# Minibinder swaps against a HEPN domain-containing protein from Candidatus Desantisbacteria

Target: MAKKYNSKDLIKYTVAQMKRRRYATAHAFWVFAFENFLEEAYKKVTGSEPDPNLTNREITDLLGRRGYNWRQLKNLNWKRNQIIHNAFINEDESGEFSRLTEELGYVIFNDKKSLKERKEEIDTELALE

Starting binder: MTKPDAALHELVRRVLERGGGSVSEETVRVYRDALKEVLSPESLERIASEKTTLDELVRLLLQ

Here is the predicted structure of the unmutated complex.
Amino acid sequence: MAKKYNSKDLIKYTVAQMKRRRYATAHAFWVFAFENFLEEAYKKVTGSEPDPNLTNREITDLLGRRGYNWRQLKNLNWKRNQIIHNAFINEDESGEFSRLTEELGYVIFNDKKSLKERKEEIDTELALE
Amino acid sequence: MTKPDAALHELVRRVLERGGGSVSEETVRVYRDALKEVLSPESLERIASEKTTLDELVRLLLQ
């Protein structure tokens, strides 16, 4: 049973908040986009919603066994935890959050295509200008 | 703290804690307040009056 909201909309909203320099809000939407993606991907590969007690590590491990890029998902989950612990970051001084947002966008829009193919599609879909 | 604020606080806490371990109240408050900047008063009241899931929160955020 697919949910009617998707991570594509959440990551687009994340970018919109970054453009308005609302980084705390952008961080929150990034986290929710990642969480929603894990649920969507889990349902896609198993046919069921994840148990309420499953951790993100358990979900990413399962997804890795089902063809997802396990190292990429594990790294994104680690960065998610860093974002949460640094909730007061009000800028993107190194460009790292922008790069994390691009990476999560690639994952959300093109979870079974090569990165090269997906970059062209994401640039079109996100209308990042 | 109002009923809508408390309901959003608990929803945010549940979502954040899915990554493992507990999350400080300060962190939950920061995320809650960031989301409140986007949520309408009507959306906040709906969160308080219903058992709100991540799906419903996403719907309200994208209005």

All structures and binding outcomes here were predicted from models of the complex, not measured.

## Design 1

With Gly19→Ala + Leu35→Lys, the binder's predicted affinity fell below that of the starting reference. Gly19, in helix 1, had grazed target Glu35, Asn56, Arg80 and Asn81, while Leu35, in helix 2, had rested on target Phe32. The variant could not be placed reliably. Crowding at 19 or a charge against the aromatic ring could have been responsible.

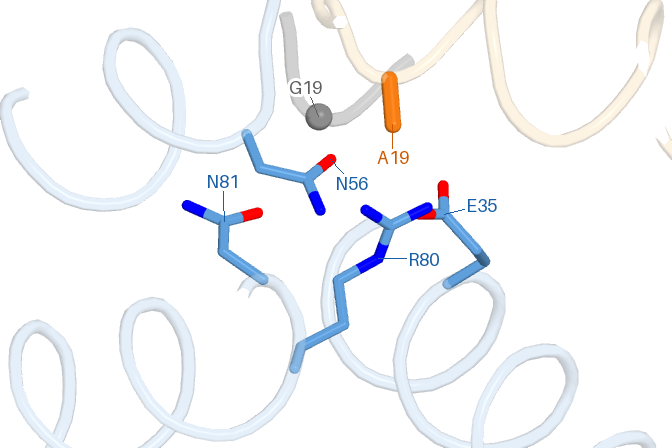
Gly19→Ala near target Glu35, Asn56, Arg80 and Asn81, with the old side chain gray, the new one orange and target residues blue. Each close-up shows one of several predicted models, with close polar atoms joined by dashes; the text counts only contacts that most of the models share.

## Design 2

The bottom line on Arg18→Ala + Tyr31→Val was poorer predicted binding. Arg18 in helix 1 had formed salt bridges with target Glu35 and Glu39, and Tyr31 in helix 2 had lain against target Ala28 and Val31. No dependable pose emerged, plausibly because a charge pairing and a large ring disappeared together.

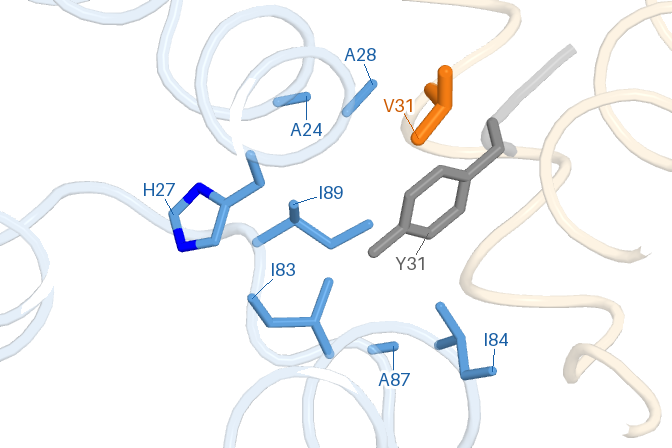
Tyr31→Val with target His27, Ala28, Ile83 and Ile84.

## Design 3

Introducing Ala34→Met + Leu35→Gln gave looser modelled binding and an uncertain pose. These helix 2 residues had touched target Thr25 and Phe32, respectively. Methionine may have been too long, or glutamine, like the earlier lysine, too polar for that surface.

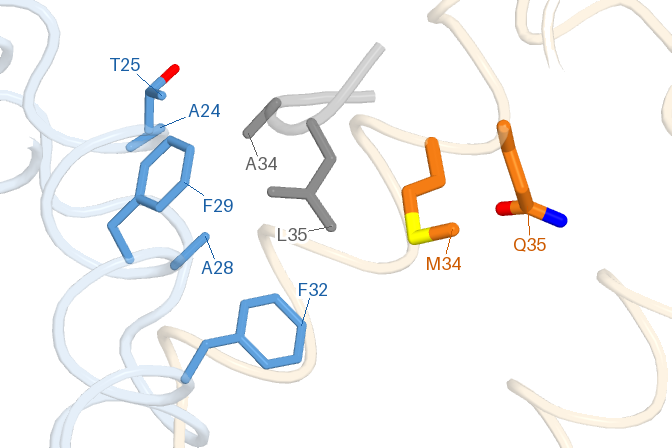
Ala34→Met + Leu35→Gln laid onto the earlier pose, near target Thr25 and Phe32.

## Design 4

Set against the reference, Val23→Pro + Leu57→Trp was predicted to bind less well. Val23, in a loop, had brushed target Ile84, and Leu57, in helix 4, had leaned on target Phe32. Proline restricts the backbone and tryptophan needs room, but without a trustworthy pose neither could be singled out.

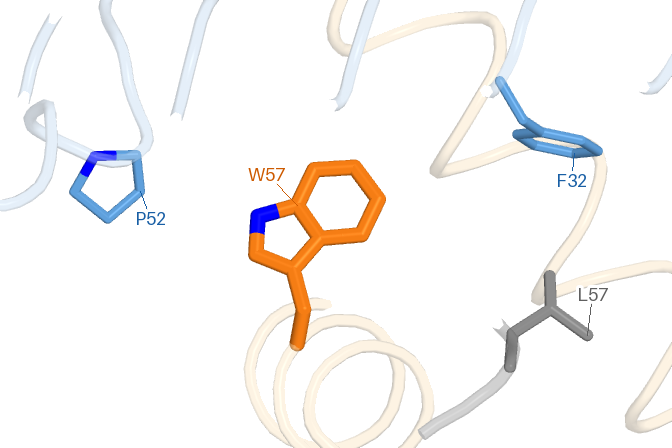
Leu57→Trp laid onto the earlier pose, near target Phe32 and Pro52.

## Design 5

In the presence of Val38→Leu + Pro41→Ala, predicted binding was greatly enhanced, and this became the reference. Position 38 in helix 2 met target Phe29 before and after, while position 41 in helix 3 had no lasting target contact either way. Binder Gly19 gained a backbone hydrogen bond to target Asn81, and binder Tyr31 and Leu35 reached target His27 and Ala28, though binder Val58 left target Leu10. Leucine's longer reach or a helix freed of proline may have improved the seating.

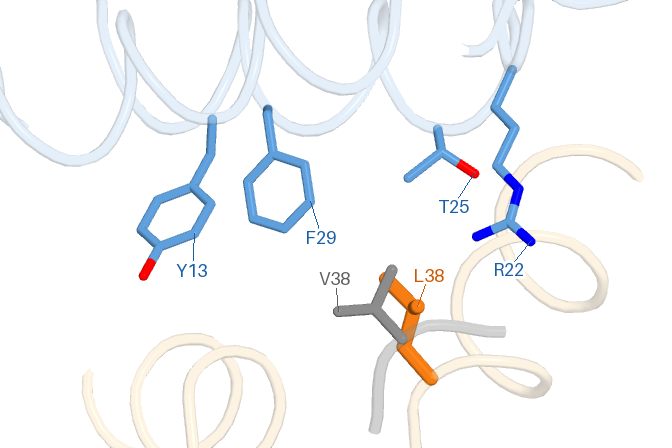
Val38→Leu with target Tyr13, Arg22, Thr25 and Phe29.

## Design 6

For Leu38→Ile + Leu62→Ile, the computed call was much weaker binding, with no reliable pose. Leu38 had contacted target Phe29, and Leu62 in helix 4 had nestled among target Tyr5, Tyr13 and Phe29. Isoleucine is equally greasy but branches nearer the backbone, suggesting that shape mattered at one or both sites.

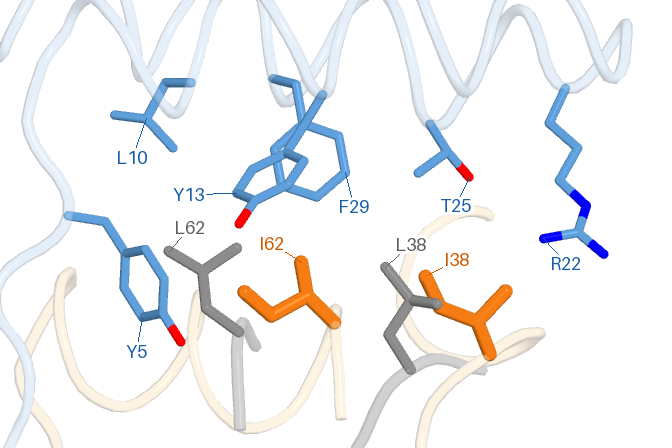
Leu38→Ile + Leu62→Ile with target Tyr5, Tyr13 and Phe29.

## Design 7

When the binder carried Tyr31→Val alone, its predicted affinity fell sharply. Tyrosine had covered target His27 and Ala28, whereas valine only skimmed Ala28. The bond from binder Gly19 to target Asn81 also went. This isolated a swap from design 2 and suggested that valine was too short to fill the site.

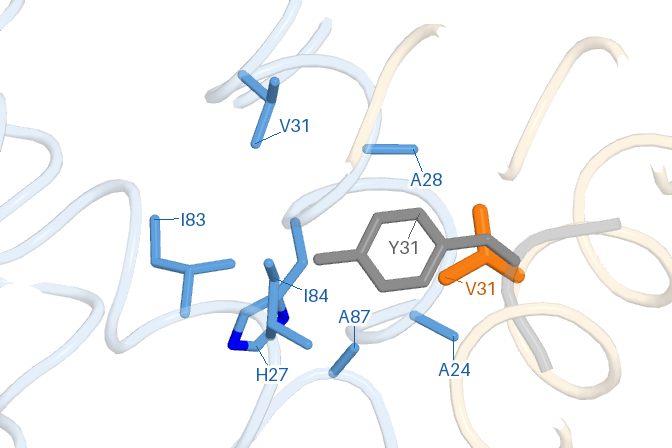
Tyr31→Val with target His27, Ala28 and Ile84.

## Design 8

Leu16→Met + Val30→Ile left predicted binding about the same, so neither swap was kept. Met16 in helix 1 preserved leucine's contact with target Ile84 and backbone hydrogen bond to target Arg80, and added target Ala28. Position 30 in helix 2 went from grazing target Ala24 to resting on target Ile89. Losses elsewhere, including the Gly19 bond, may have offset these gains.

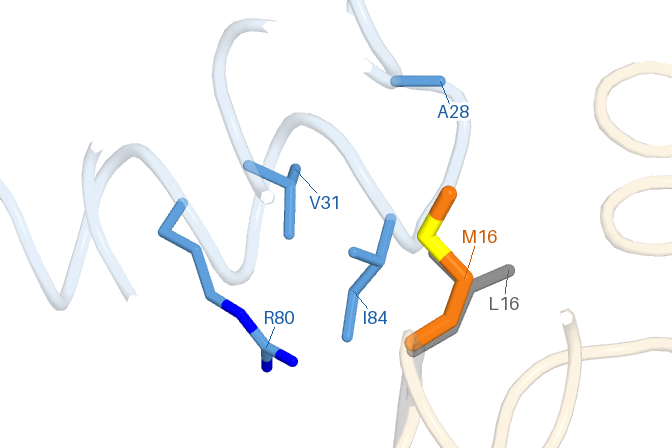
Leu16→Met with target Ala28, Arg80 and Ile84.

## Design 9

With Asp55→Ser + Leu57→Glu introduced in helix 4, the model showed looser binding. Asp55 had hydrogen-bonded to target Tyr5, albeit near the like-charged target Glu39, while serine made no stable contact. Position 57 traded a light touch on target Phe32 for one on target Ala2. The pose moved and binder Val15 lost Phe32, perhaps because glutamate disfavored that nonpolar neighborhood.

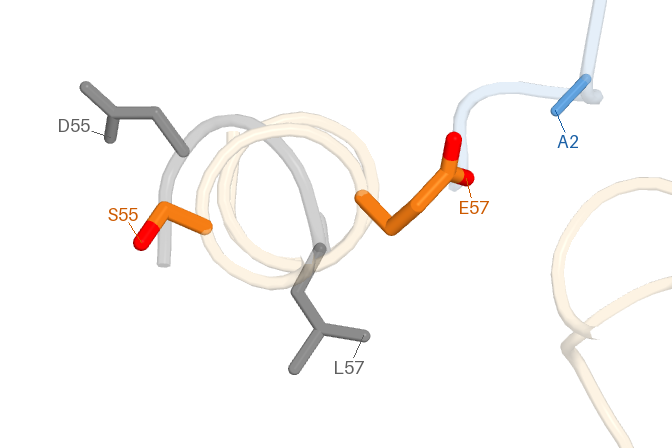
Asp55→Ser + Leu57→Glu near target Ala2, with the old binder laid onto the new pose.

## Design 10

Compared with the reference, Leu16→Met + Leu62→Tyr was far inferior in predicted binding. Met16 kept the bond to target Arg80 but exchanged target Ile84 for Ala28. Tyr62 retained only target Tyr13, losing Tyr5 and Phe29 as the binder shifted. Since Met16 had been tolerated in design 8, the bulkier, more polar tyrosine was the likelier cause.

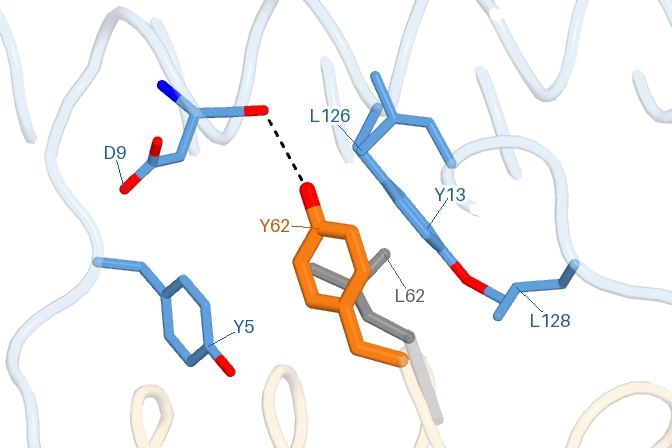
Leu62→Tyr near target Tyr5, Asp9 and Tyr13, with the old binder laid onto the new pose.

## Design 11

In the presence of Val15→Ile + Leu16→Glu, modelled binding was greatly diminished and the pose uncertain. Both helix 1 residues had hydrogen-bonded to target Arg80 through their backbones, with Val15 against target Phe32 and Leu16 against target Ile84. A charge beside Ile84 was a plausible problem, though crowding by Ile15 could not be excluded.

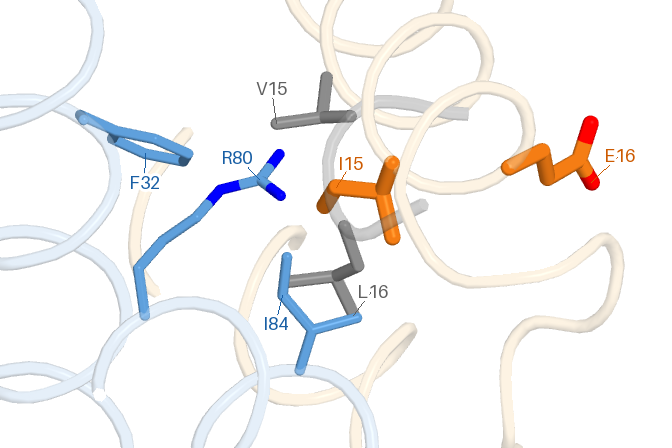
Val15→Ile + Leu16→Glu with target Phe32, Arg80 and Ile84.

## Design 12

For Gly21→Ser + Thr27→Val, the predicted call was improved binding, making this the reference. Loop residue 21, previously without a persistent contact, now brushed target Asn81 and His85. In helix 2, Val27 kept threonine's contact with target Ile84 and added Phe88. Replacing a hydroxyl with a methyl probably suited this greasy patch, although serine may also have contributed.

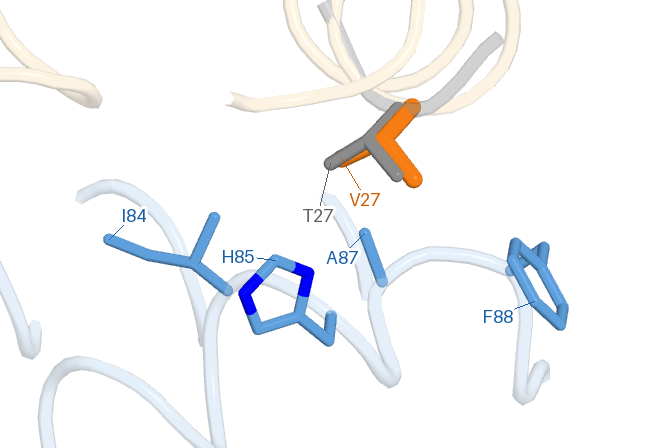
Thr27→Val with target Ile84, His85, Ala87 and Phe88.

## Design 13

Once the binder carried Val30→Ile + Leu62→Tyr, its expected affinity dropped steeply and no credible pose remained. Val30 had sat against target Ala87 and Phe88, and Leu62 among target Tyr5, Tyr13 and Phe29. Ile30 had been tolerated on an earlier reference, so suspicion again fell mainly on Tyr62.

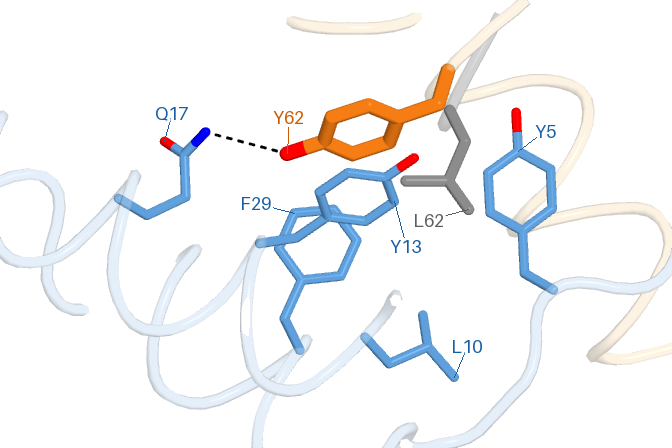
Leu62→Tyr with target Tyr5, Leu10, Tyr13 and Phe29.

## Design 14

The bottom line on Asp55→Trp + Val58→Trp was little change in predicted binding, and the reference stayed. In helix 4, position 55 gave up its hydrogen bond to target Tyr5 and lay against target Pro52, while position 58 kept target Phe32 but lost Tyr5. The binder shifted, breaking the salt bridge from its Arg18 to target Glu35 but bringing its Tyr31 onto target Val31 and Phe32. The large rings apparently just traded contacts.

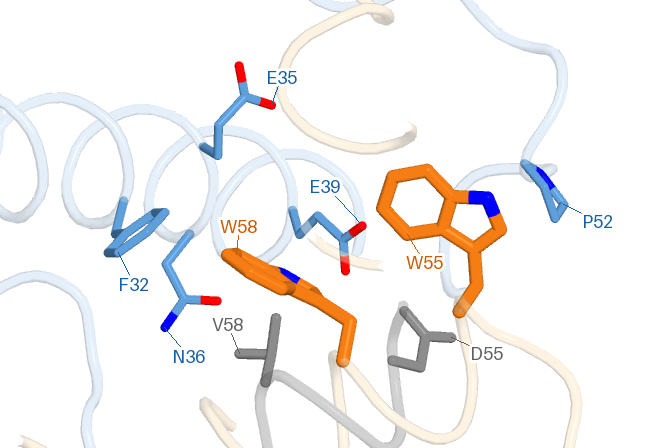
Asp55→Trp + Val58→Trp near target Phe32 and Pro52, with the old binder laid onto the new pose.

## Design 15

Introducing Gly19→Trp gave much looser predicted binding, with no convincing placement. Glycine had sat lightly against target Arg80 and Asn81. Together with the alanine variant in design 1, this suggested little room for a side chain there.

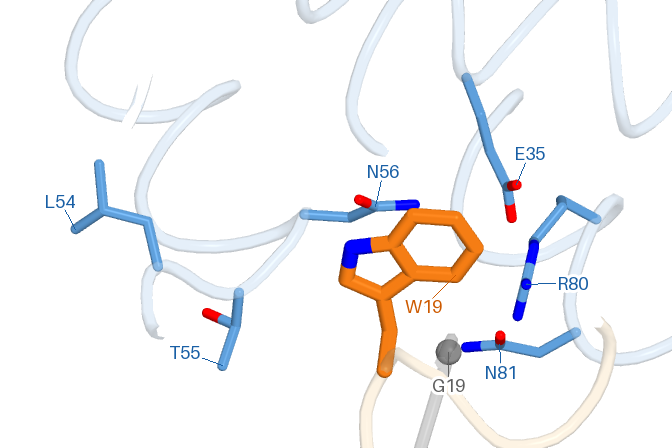
Gly19→Trp with target Glu35, Asn56, Arg80 and Asn81.

## Design 16

Against the reference, Arg18→Asn + Val30→Ile was computed to bind far less well, and its pose was unresolved. Arg18 had paired with target Glu35, and Val30 had touched target Ala87 and Phe88. Short, neutral asparagine cannot make that salt bridge, a likely cost, although Ile30 may have fitted this reference poorly too.

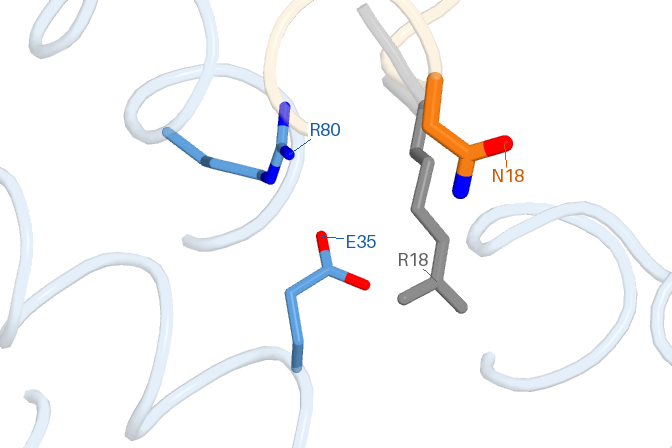
Arg18→Asn laid onto the earlier pose, near target Glu35 and Arg80.

## Design 17

In the presence of Val58→Ile, predicted binding was enhanced, and the swap joined the reference. Isoleucine kept valine's contacts with target Tyr5 and Phe32 and also reached Leu10. Binder Asp55 settled against Tyr5 and no longer sat near target Glu39. The extra carbon seemingly filled a hydrophobic gap without the repositioning seen in the tryptophan variant.

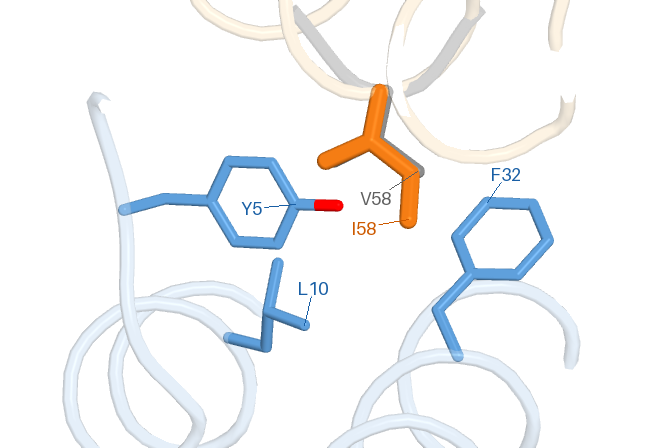
Val58→Ile with target Tyr5, Leu10 and Phe32.

## Design 18

For Glu26→Pro + Ala34→Arg, both in helix 2, the modelled call was much weaker binding, so neither was kept. Proline lost glutamate's contact with target Phe88. Arg34 stayed on target Ala24 and added a hydrogen bond to the backbone of target Ala87. Binder Asp55 left target Tyr5, pairing with target Lys4 but again nearing Glu39. The new polar contacts apparently did not make up for the lost packing or possible strain from proline.

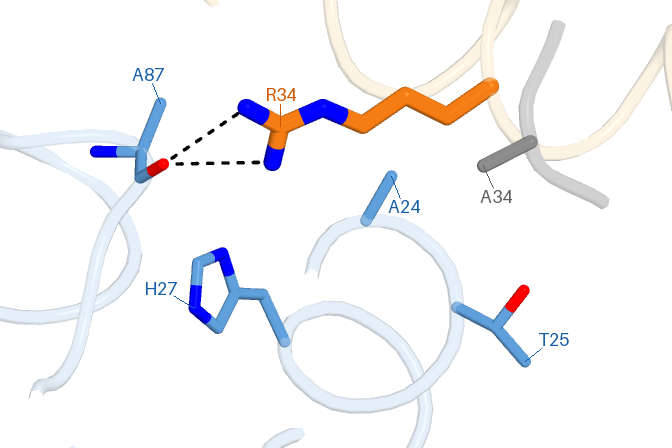
Ala34→Arg with target Ala24, Thr25, His27 and Ala87.

## What this target wants from a binder

The best design was design 17, carrying Gly21→Ser + Thr27→Val + Val38→Leu + Pro41→Ala + Val58→Ile. It was predicted to bind far better than the start, with a confidently modelled interface.

Final binder: MTKPDAALHELVRRVLERGGSSVSEEVVRVYRDALKELLSAESLERIASEKTTLDELIRLLLQ

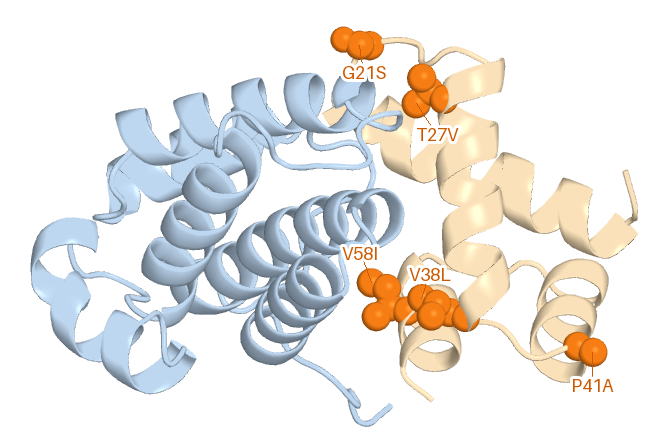
The final complex, with the target pale blue, the binder pale orange and side chains that differ from the start as orange spheres.

The predictions favored closely fitted hydrophobic side chains on the target's aromatic face. Binder Leu35, Leu54, Ile58, Leu61 and Leu62 together covered target Tyr5, Leu10, Tyr13, Phe29 and Phe32. Leu38 arrived with Ala41 in the large gain, although it was not among the final design's main contacts.

In helix 2, they favored Val27 and Val30 beside target Phe88, a small Ala34, and a large Tyr31, which spanned target His27, Ala28, Ile84 and Ala87 and hydrogen-bonded to the backbone of target Ile83 and Ile84. In helix 1, they favored nonpolar residues at 15 and 16 with their backbones bonded to target Arg80, arginine at 18 facing target Glu35, and glycine at 19.

The clearest things to avoid were bulk at 19 and shrinking Tyr31. With less certainty, because these swaps came in pairs, the predictions also disfavored polar or charged residues at 16, 35 and 57, long side chains at 34, proline at 23 or 26, and replacing Arg18 or Leu62.